The target was precorrin-2 dehydrogenase, with the sequence: MYPIQLNLTHKTVTIVGGGNIAWRKFTKLKDEAGQIKIVSPTFNERFLNETRGTHIQLIQKCYERGDLDDADLIITATNDATVNQQVRDDAAPTQWVNHTGDRTQSDFYNSLDIEHQGMKISISSEGQSIQQTKVYAAKIKAFLATLEEDNDE

The starting minibinder, 93 residues long, had the sequence: GGGWMYNVREQFQEAANKFAEEFAKKYPDVGYTLEVDLEPQEQELDLSMFLKKGDERFLKEIPFYFESESQAEEFKKEFLKQLNEFVKESLEN

The two are predicted to dock like this:
């Protein structure tokens, strides 16, 4: 995998799914992407209770191929493996897909991110050790907390 | 990968269903959802419970990150413990 920063200000991200996995992907993108479209037959309470800007659309329907037409980035995050695979298969070669059911079919996926005083730290094992990534994150967060205490002096 | 992750999800779904059955008997007037979601890409299983008591609403989310199937029993005990604590704190205070 190639570690980069993306400017999504002028990009459309389409999320297929309305459950907790889709919610997590959405919350990381809601202030980053220029447009966010979320397609699902049902949305959990967190989506329904979220205050949304005009750049966010919840589209209550079953997924169809046309739902990808204007997407730059696509995230398929349903509990239905058949739907997730169909989204992957429907995507054009120029559209980048995160297949949350299968890392090997993904063009991108999230690293573990830590934010501290405007600094972003990204940690990834590329799926080789998810547990060790979390151990590193915990140690880094603990270290960063000591910097805050020092700064208060 | 993780074909074993789907077997783990079935185990957690079964435990969640049993918990929900006992919950519904004890709190017949409380609306709820209890969801088990799998993200194989991250070796992650998420459990979430939503409660509605009148106008009050409560949400608990518990992520479990797996390295192997052998963690399933420990994590099931932990989720039942955390769900019991959540229900008690939300509905009995």
């Amino acid at each position: 995998m190639y570690p980069i920063q993306l400017n999504l200000t002028h990009k459309t991200v389409t999320i297929v799914g309305g459950g907790n996995i889709a919610w997590r992907k959405f919350t990381k993108l809601k202030d980053e992407a220029g447009q966010i479209k979320i397609v699902s037959p049902t949305f959990n309470e967190r989506f329904l209770n979220e205050t949304r800007g005009t750049h966010i659309q919840l589209i209550q329907k079953c997924y169809e191929r046309g739902d990808l037409d204007d997407a730059d980035l696509i995230i398929t995050a349903t509990n239905d493996a058949t739907v997730n695979q169909q989204v992957r298969d429907d995507a054009a070669p120029t559209q980048w897909v995160n297949h949350t059911g299968d890392r090997t079919q993904s063009d991108f996926y999230n690293s573990l991110d830590i934010e501290h005083q405007g600094m972003k730290i990204s940690i990834s094992s590329e799926g080789q050790s998810i547990q060790q990534t979390k151990v590193y994150a915990a140690k880094i967060k603990a270290f960063l907390a000591t910097l805050e205490e020092d700064n208060d002096e | 990968g993780g074909g074993w992750m789907y077997n783990v999800r079935e185990q957690f779904q079964e435990a969640a269903n049993k918990f929900a059955e006992e919950f519904a008997k004890k709190y017949p007037d409380v609306g709820y959802t209890l969801e088990v979601d799998l993200e194989p890409q991250e070796q992650e299983l998420d459990l979430s419970m939503f409660l509605k008591k009148g106008d009050e609403r409560f949400l608990k989310e518990i992520p479990f990150y797996f390295e192997s199937e052998s963690q399933a029993e420990e994590f099931k005990k932990e989720f039942l413990k955390q769900l019991n604590e959540f229900v008690k704190e939300s509905l009995e205070n």

The site combined target helices carrying Asn20, Ile21, Arg24, Lys25, Glu45 and Arg46 with Asn79 in a loop, the stretch from Asn98 to Tyr109, and a helical patch of Ile130, Gln131 and Lys134. The binder met this largely polar, often basic surface with three strands and their adjoining loops, presenting many acidic side chains. No experimental data stand behind the structures or binding outcomes described here; all are predictions. Each step was made on, and compared with, the best design so far, termed the parent.

## Step 1: F50L

Binder Phe50, in the second strand, rested against target Glu45. Versus the parent, the F50L variant was predicted to be an equally good binder, and it was not retained. Leucine preserved the contact, while binder Lys52 gained a salt bridge to Glu45 and binder Ser48 lost its hydrogen bond to target Asn20. The aromatic ring appeared dispensable.

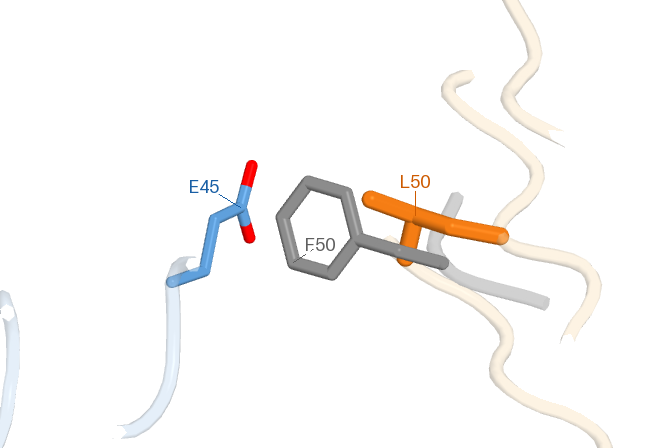
F50L beside target Glu45, with the old side chain in gray, the new one in orange and the target in blue. Dashes in these pictures mark polar contacts in a single prediction; the discussion ignores those that don't recur across predictions.

## Step 2: P40V and E61H

Binder Pro40 lay in a loop against target Gly101, and binder Glu61, in the third strand, formed a salt bridge with target Arg46. The P40V/E61H variant, set against the parent, was a far weaker binder in the prediction and was discarded. It could not be placed reliably on the target. A looser loop or the lost negative charge could have been responsible, but the two were not separated.

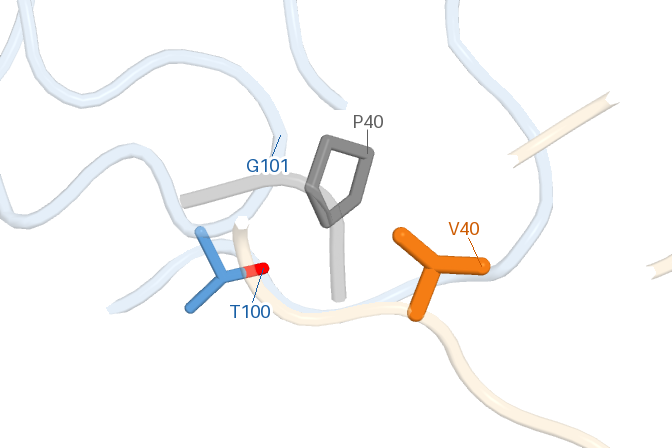
P40V laid onto the parent's pose, near target Thr100 and Gly101.

## Step 3: Q41D

Binder Gln41, in the same loop, hydrogen-bonded to target Asn98, Ser106 and the His99 backbone, while its own backbone bonded to target Thr100 and Arg103. For predicted binding, Q41D was harmful, and glutamine was kept. No dependable pose emerged, although the shorter aspartate, which lacks an amide donor, would probably struggle to sustain this network.

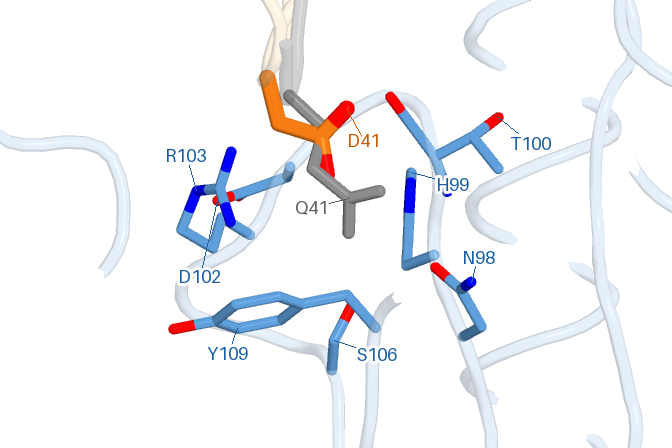
Q41D among target residues including Asn98, Thr100, Arg103 and Ser106.

## Step 4: D46E

Binder Asp46, in the second strand, formed a salt bridge with target Arg24. Predicted affinity for the D46E variant stayed about the same, and the parent stood. Glutamate kept the bridge, although binder Leu59 lost contact with target Arg46. The flexible arginine partner presumably accommodated the longer acid.

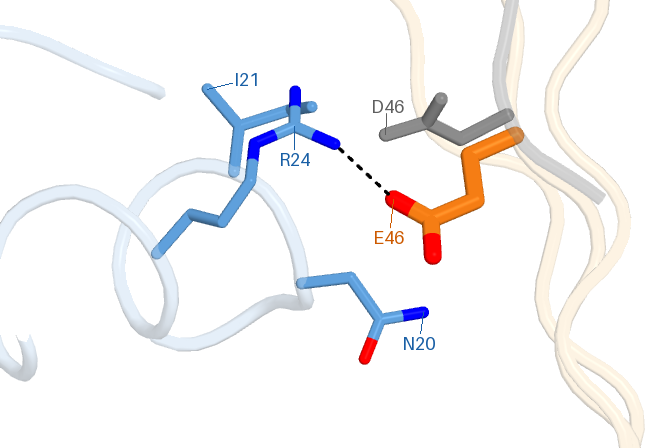
D46E with target Asn20, Ile21 and Arg24.

## Step 5: D37Y

Binder Asp37, in the first strand, hydrogen-bonded to target Asn20 and Asn79 and touched Ile21. Versus the parent, the D37Y variant was predicted to be the weaker binder and was dropped. Its placement was uncertain; a bulky ring may have been a poor replacement for a compact acceptor between two amides.

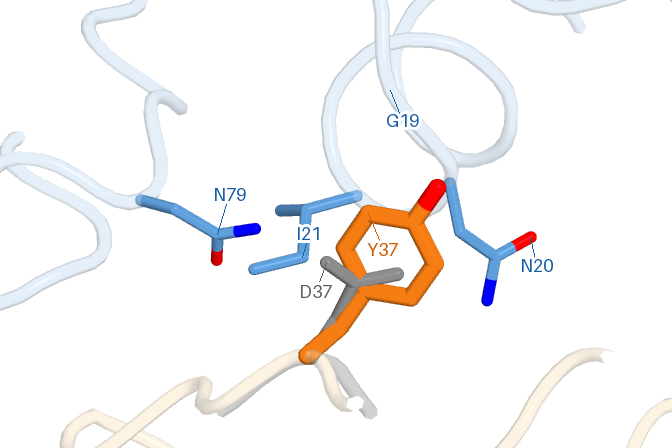
D37Y with target Gly19, Asn20, Ile21 and Asn79.

## Step 6: E44G

Binder Glu44, in the second strand, made a salt bridge with target Arg24. Set against the parent, the E44G variant was computed to bind far more weakly and was rejected. No reliable complex was obtained. Glycine removes all side-chain contact and favors strands poorly, and either effect could explain the result.

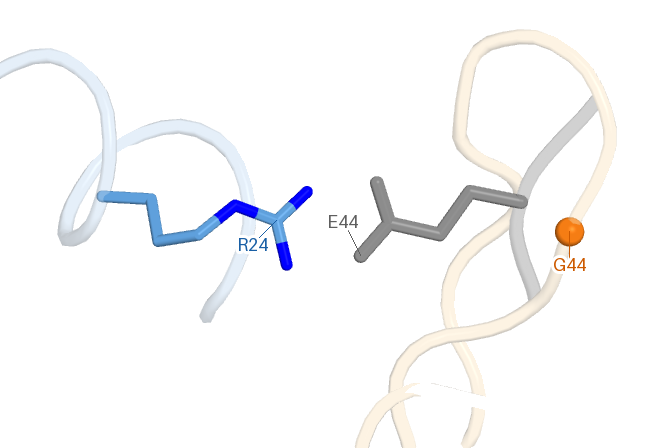
E44G laid onto the parent's pose, beside target Arg24.

## Step 7: E39W

Binder Glu39, in the first strand, lay against target Ile21 and Thr100 and formed salt bridges with Arg24 and Lys25. For modelled binding, E39W was harmful, so the parent remained. The binding mode was unresolved, but a large, neutral indole probably suited this basic patch less well than an acid did.

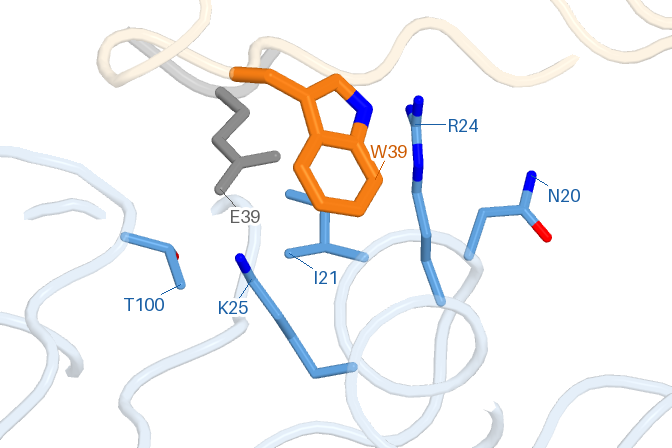
E39W with target Asn20, Ile21, Arg24, Lys25 and Thr100.

## Step 8: Q41V and Y65Q

Binder Gln41 held the network around target Asn98 and Ser106, while binder Tyr65, in the third strand, leaned on target Lys134. Predicted affinity for the Q41V/Y65Q variant went down, and neither substitution was kept. There was no trustworthy pose to inspect. Valine's inability to form side-chain hydrogen bonds was a plausible cause, though Y65Q may have contributed.

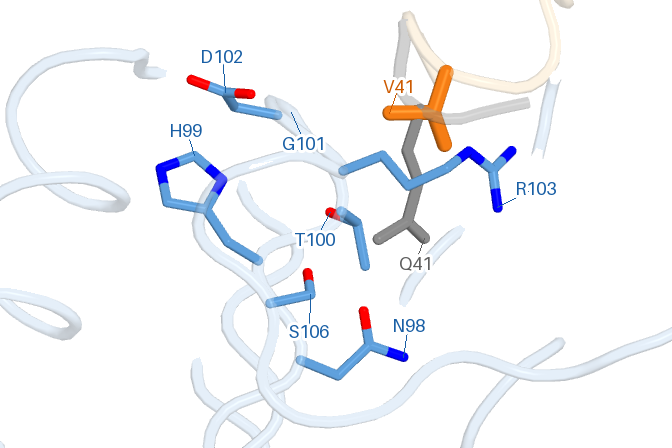
Q41V with target Asn98 through Arg103 and Ser106.

## Step 9: L47A

Binder Leu47, in the second strand, had no consistent contact with the target. Versus the parent, the L47A variant was predicted to be much the stronger binder, and it became the new parent. Alanine only grazed target Asn20, so the contacts did not explain the gain. A smaller side chain may have let the strand settle more favorably.

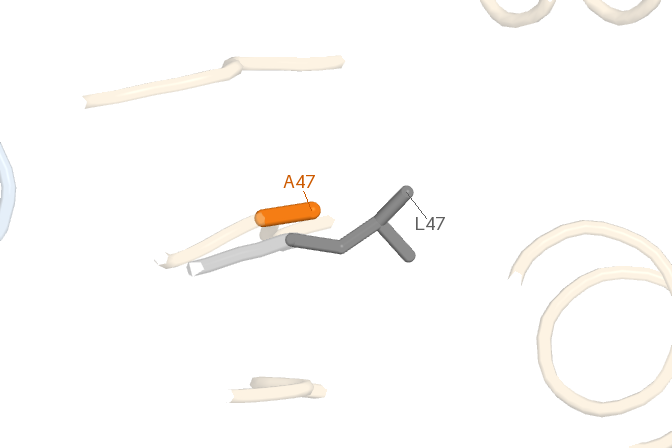
L47A, with no target residue close enough to be drawn.

## Step 10: Y6M

Binder Tyr6, in the first helix, sat against target Ala81. The Y6M variant, set against the parent, was a weaker binder in the model and was set aside. Methionine merely brushed target Asn79, while binder Asp46 gained contact with target Asn20. The broad ring probably covered this part of the site better than a flexible chain.

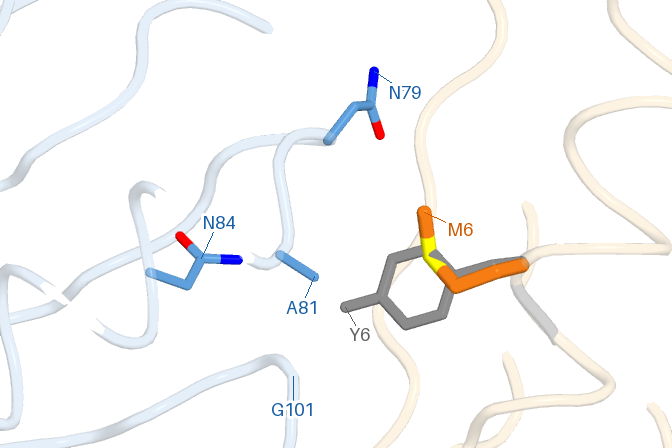
Y6M with target Asn79, Ala81, Asn84 and Gly101.

## Step 11: E39A and E67W

Binder Glu39 bridged target Arg24 and Lys25 and touched Ile21 and Thr100, whereas binder Glu67, in a loop, now scarcely reached target Gln131. For predicted binding, E39A with E67W was harmful, and both were dropped. Alanine retained only the Ile21 contact, and tryptophan lay against Gln131. Binder Glu42 switched from target Arg103 to Arg24 and Lys25, suggesting that this basic pair favored a nearby acid, although neither substitution was tested alone.

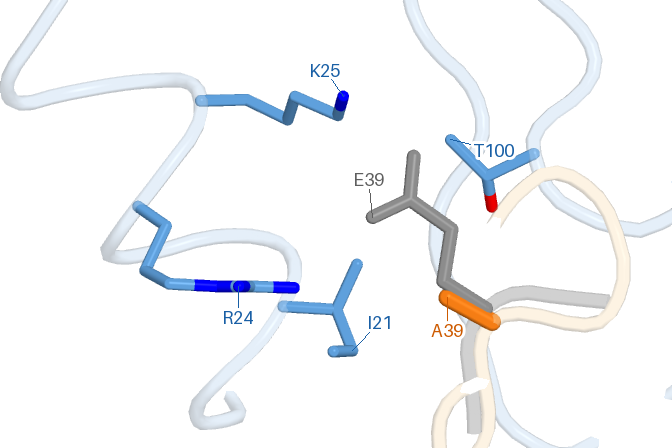
E39A with target Ile21, Arg24, Lys25 and Thr100.

## Step 12: R9L

Binder Arg9, in the first helix, contacted target Asn79. Predicted affinity for the R9L variant went up, and the substitution was carried forward. Leucine kept that contact; binder Asp37 and Asp46 gained contacts with target Gly19 and Asn20, respectively, while binder Glu35 left target Asn44. Leucine may have supplied the packing without bringing positive charge toward a basic site.

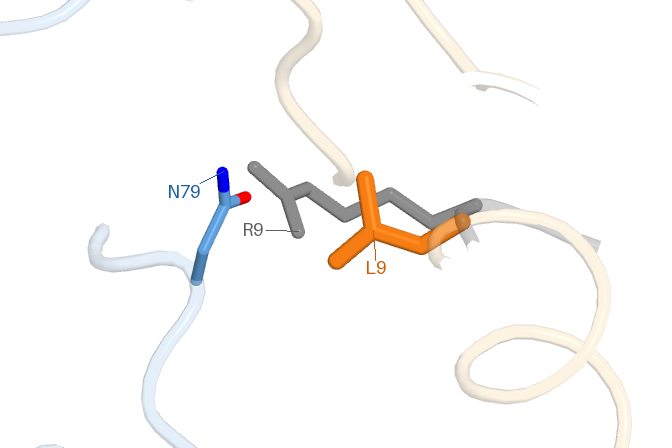
R9L beside target Asn79.

## Step 13: Q41D and R57T

Binder Gln41 still hydrogen-bonded to target Asn98 and Ser106, and binder Arg57, in the third strand, lightly touched target Asn49. Versus the parent, the Q41D/R57T variant was expected to be the weaker binder and was not kept. Aspartate bonded to the backbone of target Asp102 and Arg103 but lost Asn98 and Ser106, and threonine made no lasting contact. As Q41D alone had also fared worse, the new bonds probably did not compensate for the old.

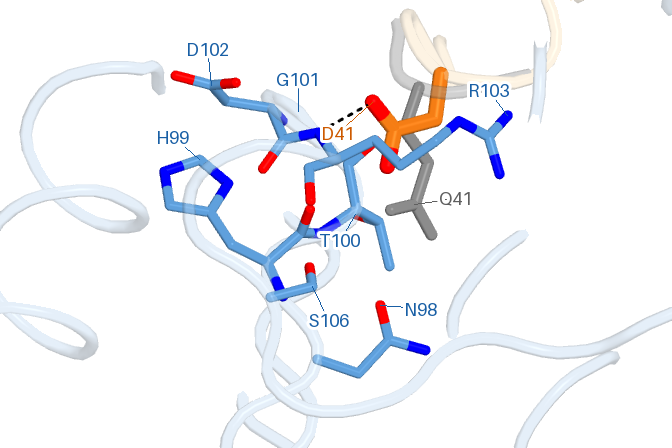
Q41D with target residues including Asn98, Asp102, Arg103 and Ser106.

## Step 14: L38R and E61N

Binder Leu38, in the first strand, hydrogen-bonded through its backbone to target Asn79, and binder Glu61 paired with target Arg46. For computed binding, L38R with E61N was very harmful, and the pair was rejected. Arginine added contacts with Asn79, but asparagine touched Arg46 without a salt bridge. Hydrogen bonds from binder Glu35 to target Asn44 and from binder Glu67 to target Gln131 also disappeared. Both substitutions made the binder less negative, which plausibly disfavored this site.

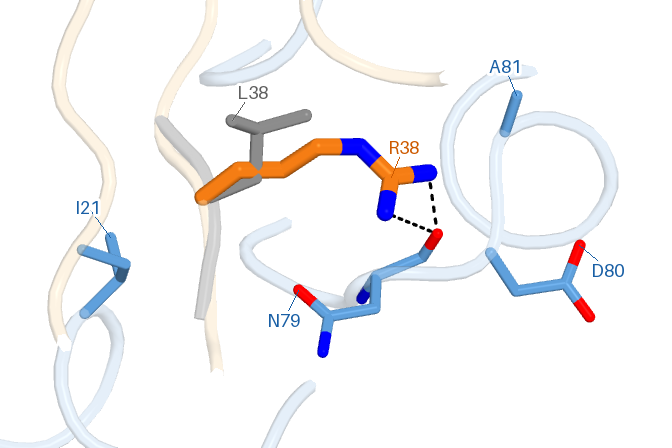
L38R with target Ile21, Asn79, Asp80 and Ala81.

## Step 15: E35D and L38V

In the binder's first strand, Glu35 hydrogen-bonded to target Asn44, and the Leu38 backbone to target Asn79. For predicted binding, E35D with L38V was beneficial, and both entered the parent. Both bonds persisted. Binder Asp46 gained a backbone hydrogen bond to target Asn20 and contact with Ile21, and binder Ser48 bonded to target Asn44. The shorter side chains may have allowed a closer fit, but their contributions were not isolated.

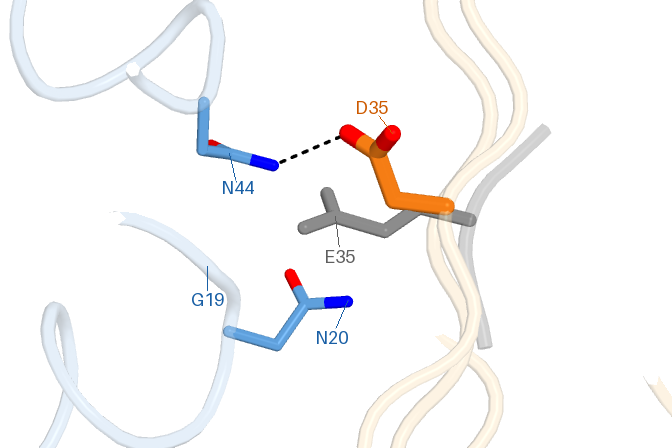
E35D with target Gly19, Asn20 and Asn44.

## Step 16: E44L and Y65V

Binder Glu44 paired with target Arg24, and binder Tyr65 rested on target Lys134. Predicted affinity for the E44L/Y65V variant went up, and both substitutions were kept. Leucine packed against target Ile21 and Arg24, while valine only skimmed target Ile130, Gln131 and Lys134. Binder Glu61 gained a salt bridge to Arg24, and binder Asp46 lost contact with Ile21. Taken with E44G, this suggested that binder position 44 needed bulk or strand support more than charge, although the gain belonged to the pair.

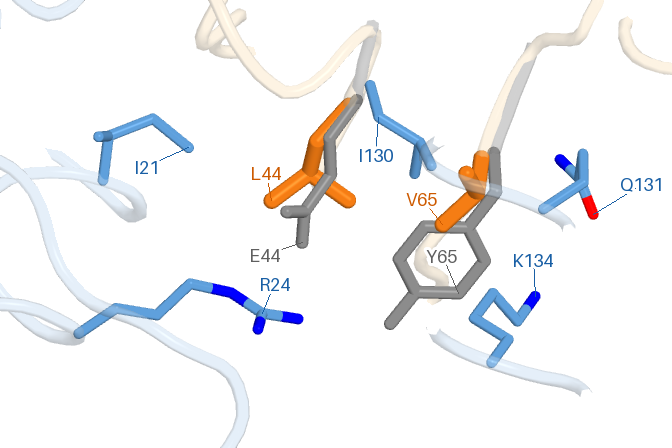
E44L and Y65V with target Ile21, Arg24, Ile130, Gln131 and Lys134.

## Step 17: L59E

Binder Leu59, in the third strand, lay against target Arg46. Versus the parent, the L59E variant was predicted to bind about equally well and was not adopted. Glutamate formed a salt bridge with Arg46, binder Phe50 reached the same arginine, and binder Glu67 hydrogen-bonded to target Gln131. These gains may simply have offset the lost leucine packing and the cost of desolvating a charge.

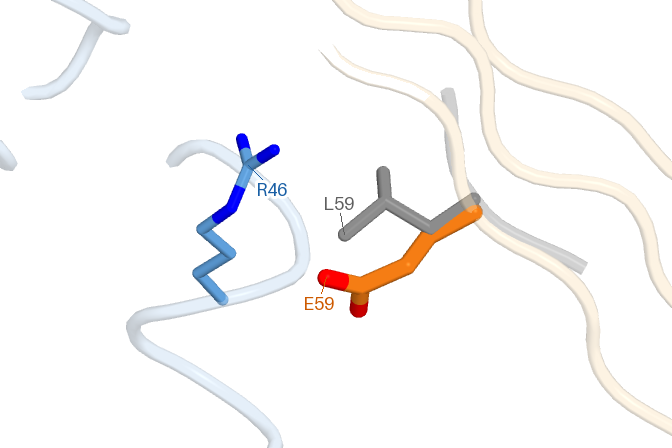
L59E beside target Arg46.

## The resulting design

The best design overall carried R9L, E35D, L38V, E44L, L47A and Y65V. It was predicted to bind far better than the start, with a confidently modelled interface.

Its sequence was: GGGWMYNVLEQFQEAANKFAEEFAKKYPDVGYTLDVDVEPQEQLLDASMFLKKGDERFLKEIPFVFESESQAEEFKKEFLKQLNEFVKESLEN

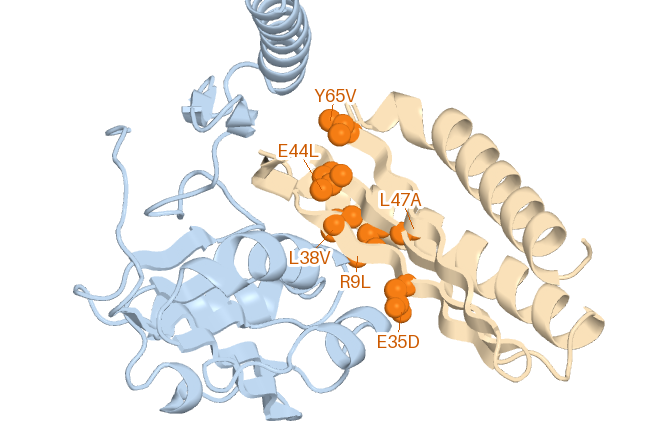
The final complex, with the target in pale blue, the binder in pale orange and side chains that differ from the start as orange spheres.

The predictions favored a polar core on the binder: a compact Asp37 between target Asn20 and Asn79, an acidic Glu39 beside target Lys25, and the Gln41 amide reaching target Asn98 and Ser106. Binder Glu42, Asp46 and Glu61 supplied further acids for target Arg103, Arg24 and Arg46. Around this core, they favored an aromatic ring at binder position 6, leucine at 9 and a small alanine at 47, along with Asp35 and Val38, and Leu44 and Val65, which were assessed only as pairs. Binder positions 46, 50 and 59 tolerated the alternatives tried.

The changes to avoid in the binder, according to the predictions, were large aromatics at 37 or 39, shorter side chains at 41 and glycine at 44. Replacing Pro40, removing the acid at 61 and placing arginine at 38 also appeared unfavorable, though less certainly, because each was tested only alongside another substitution.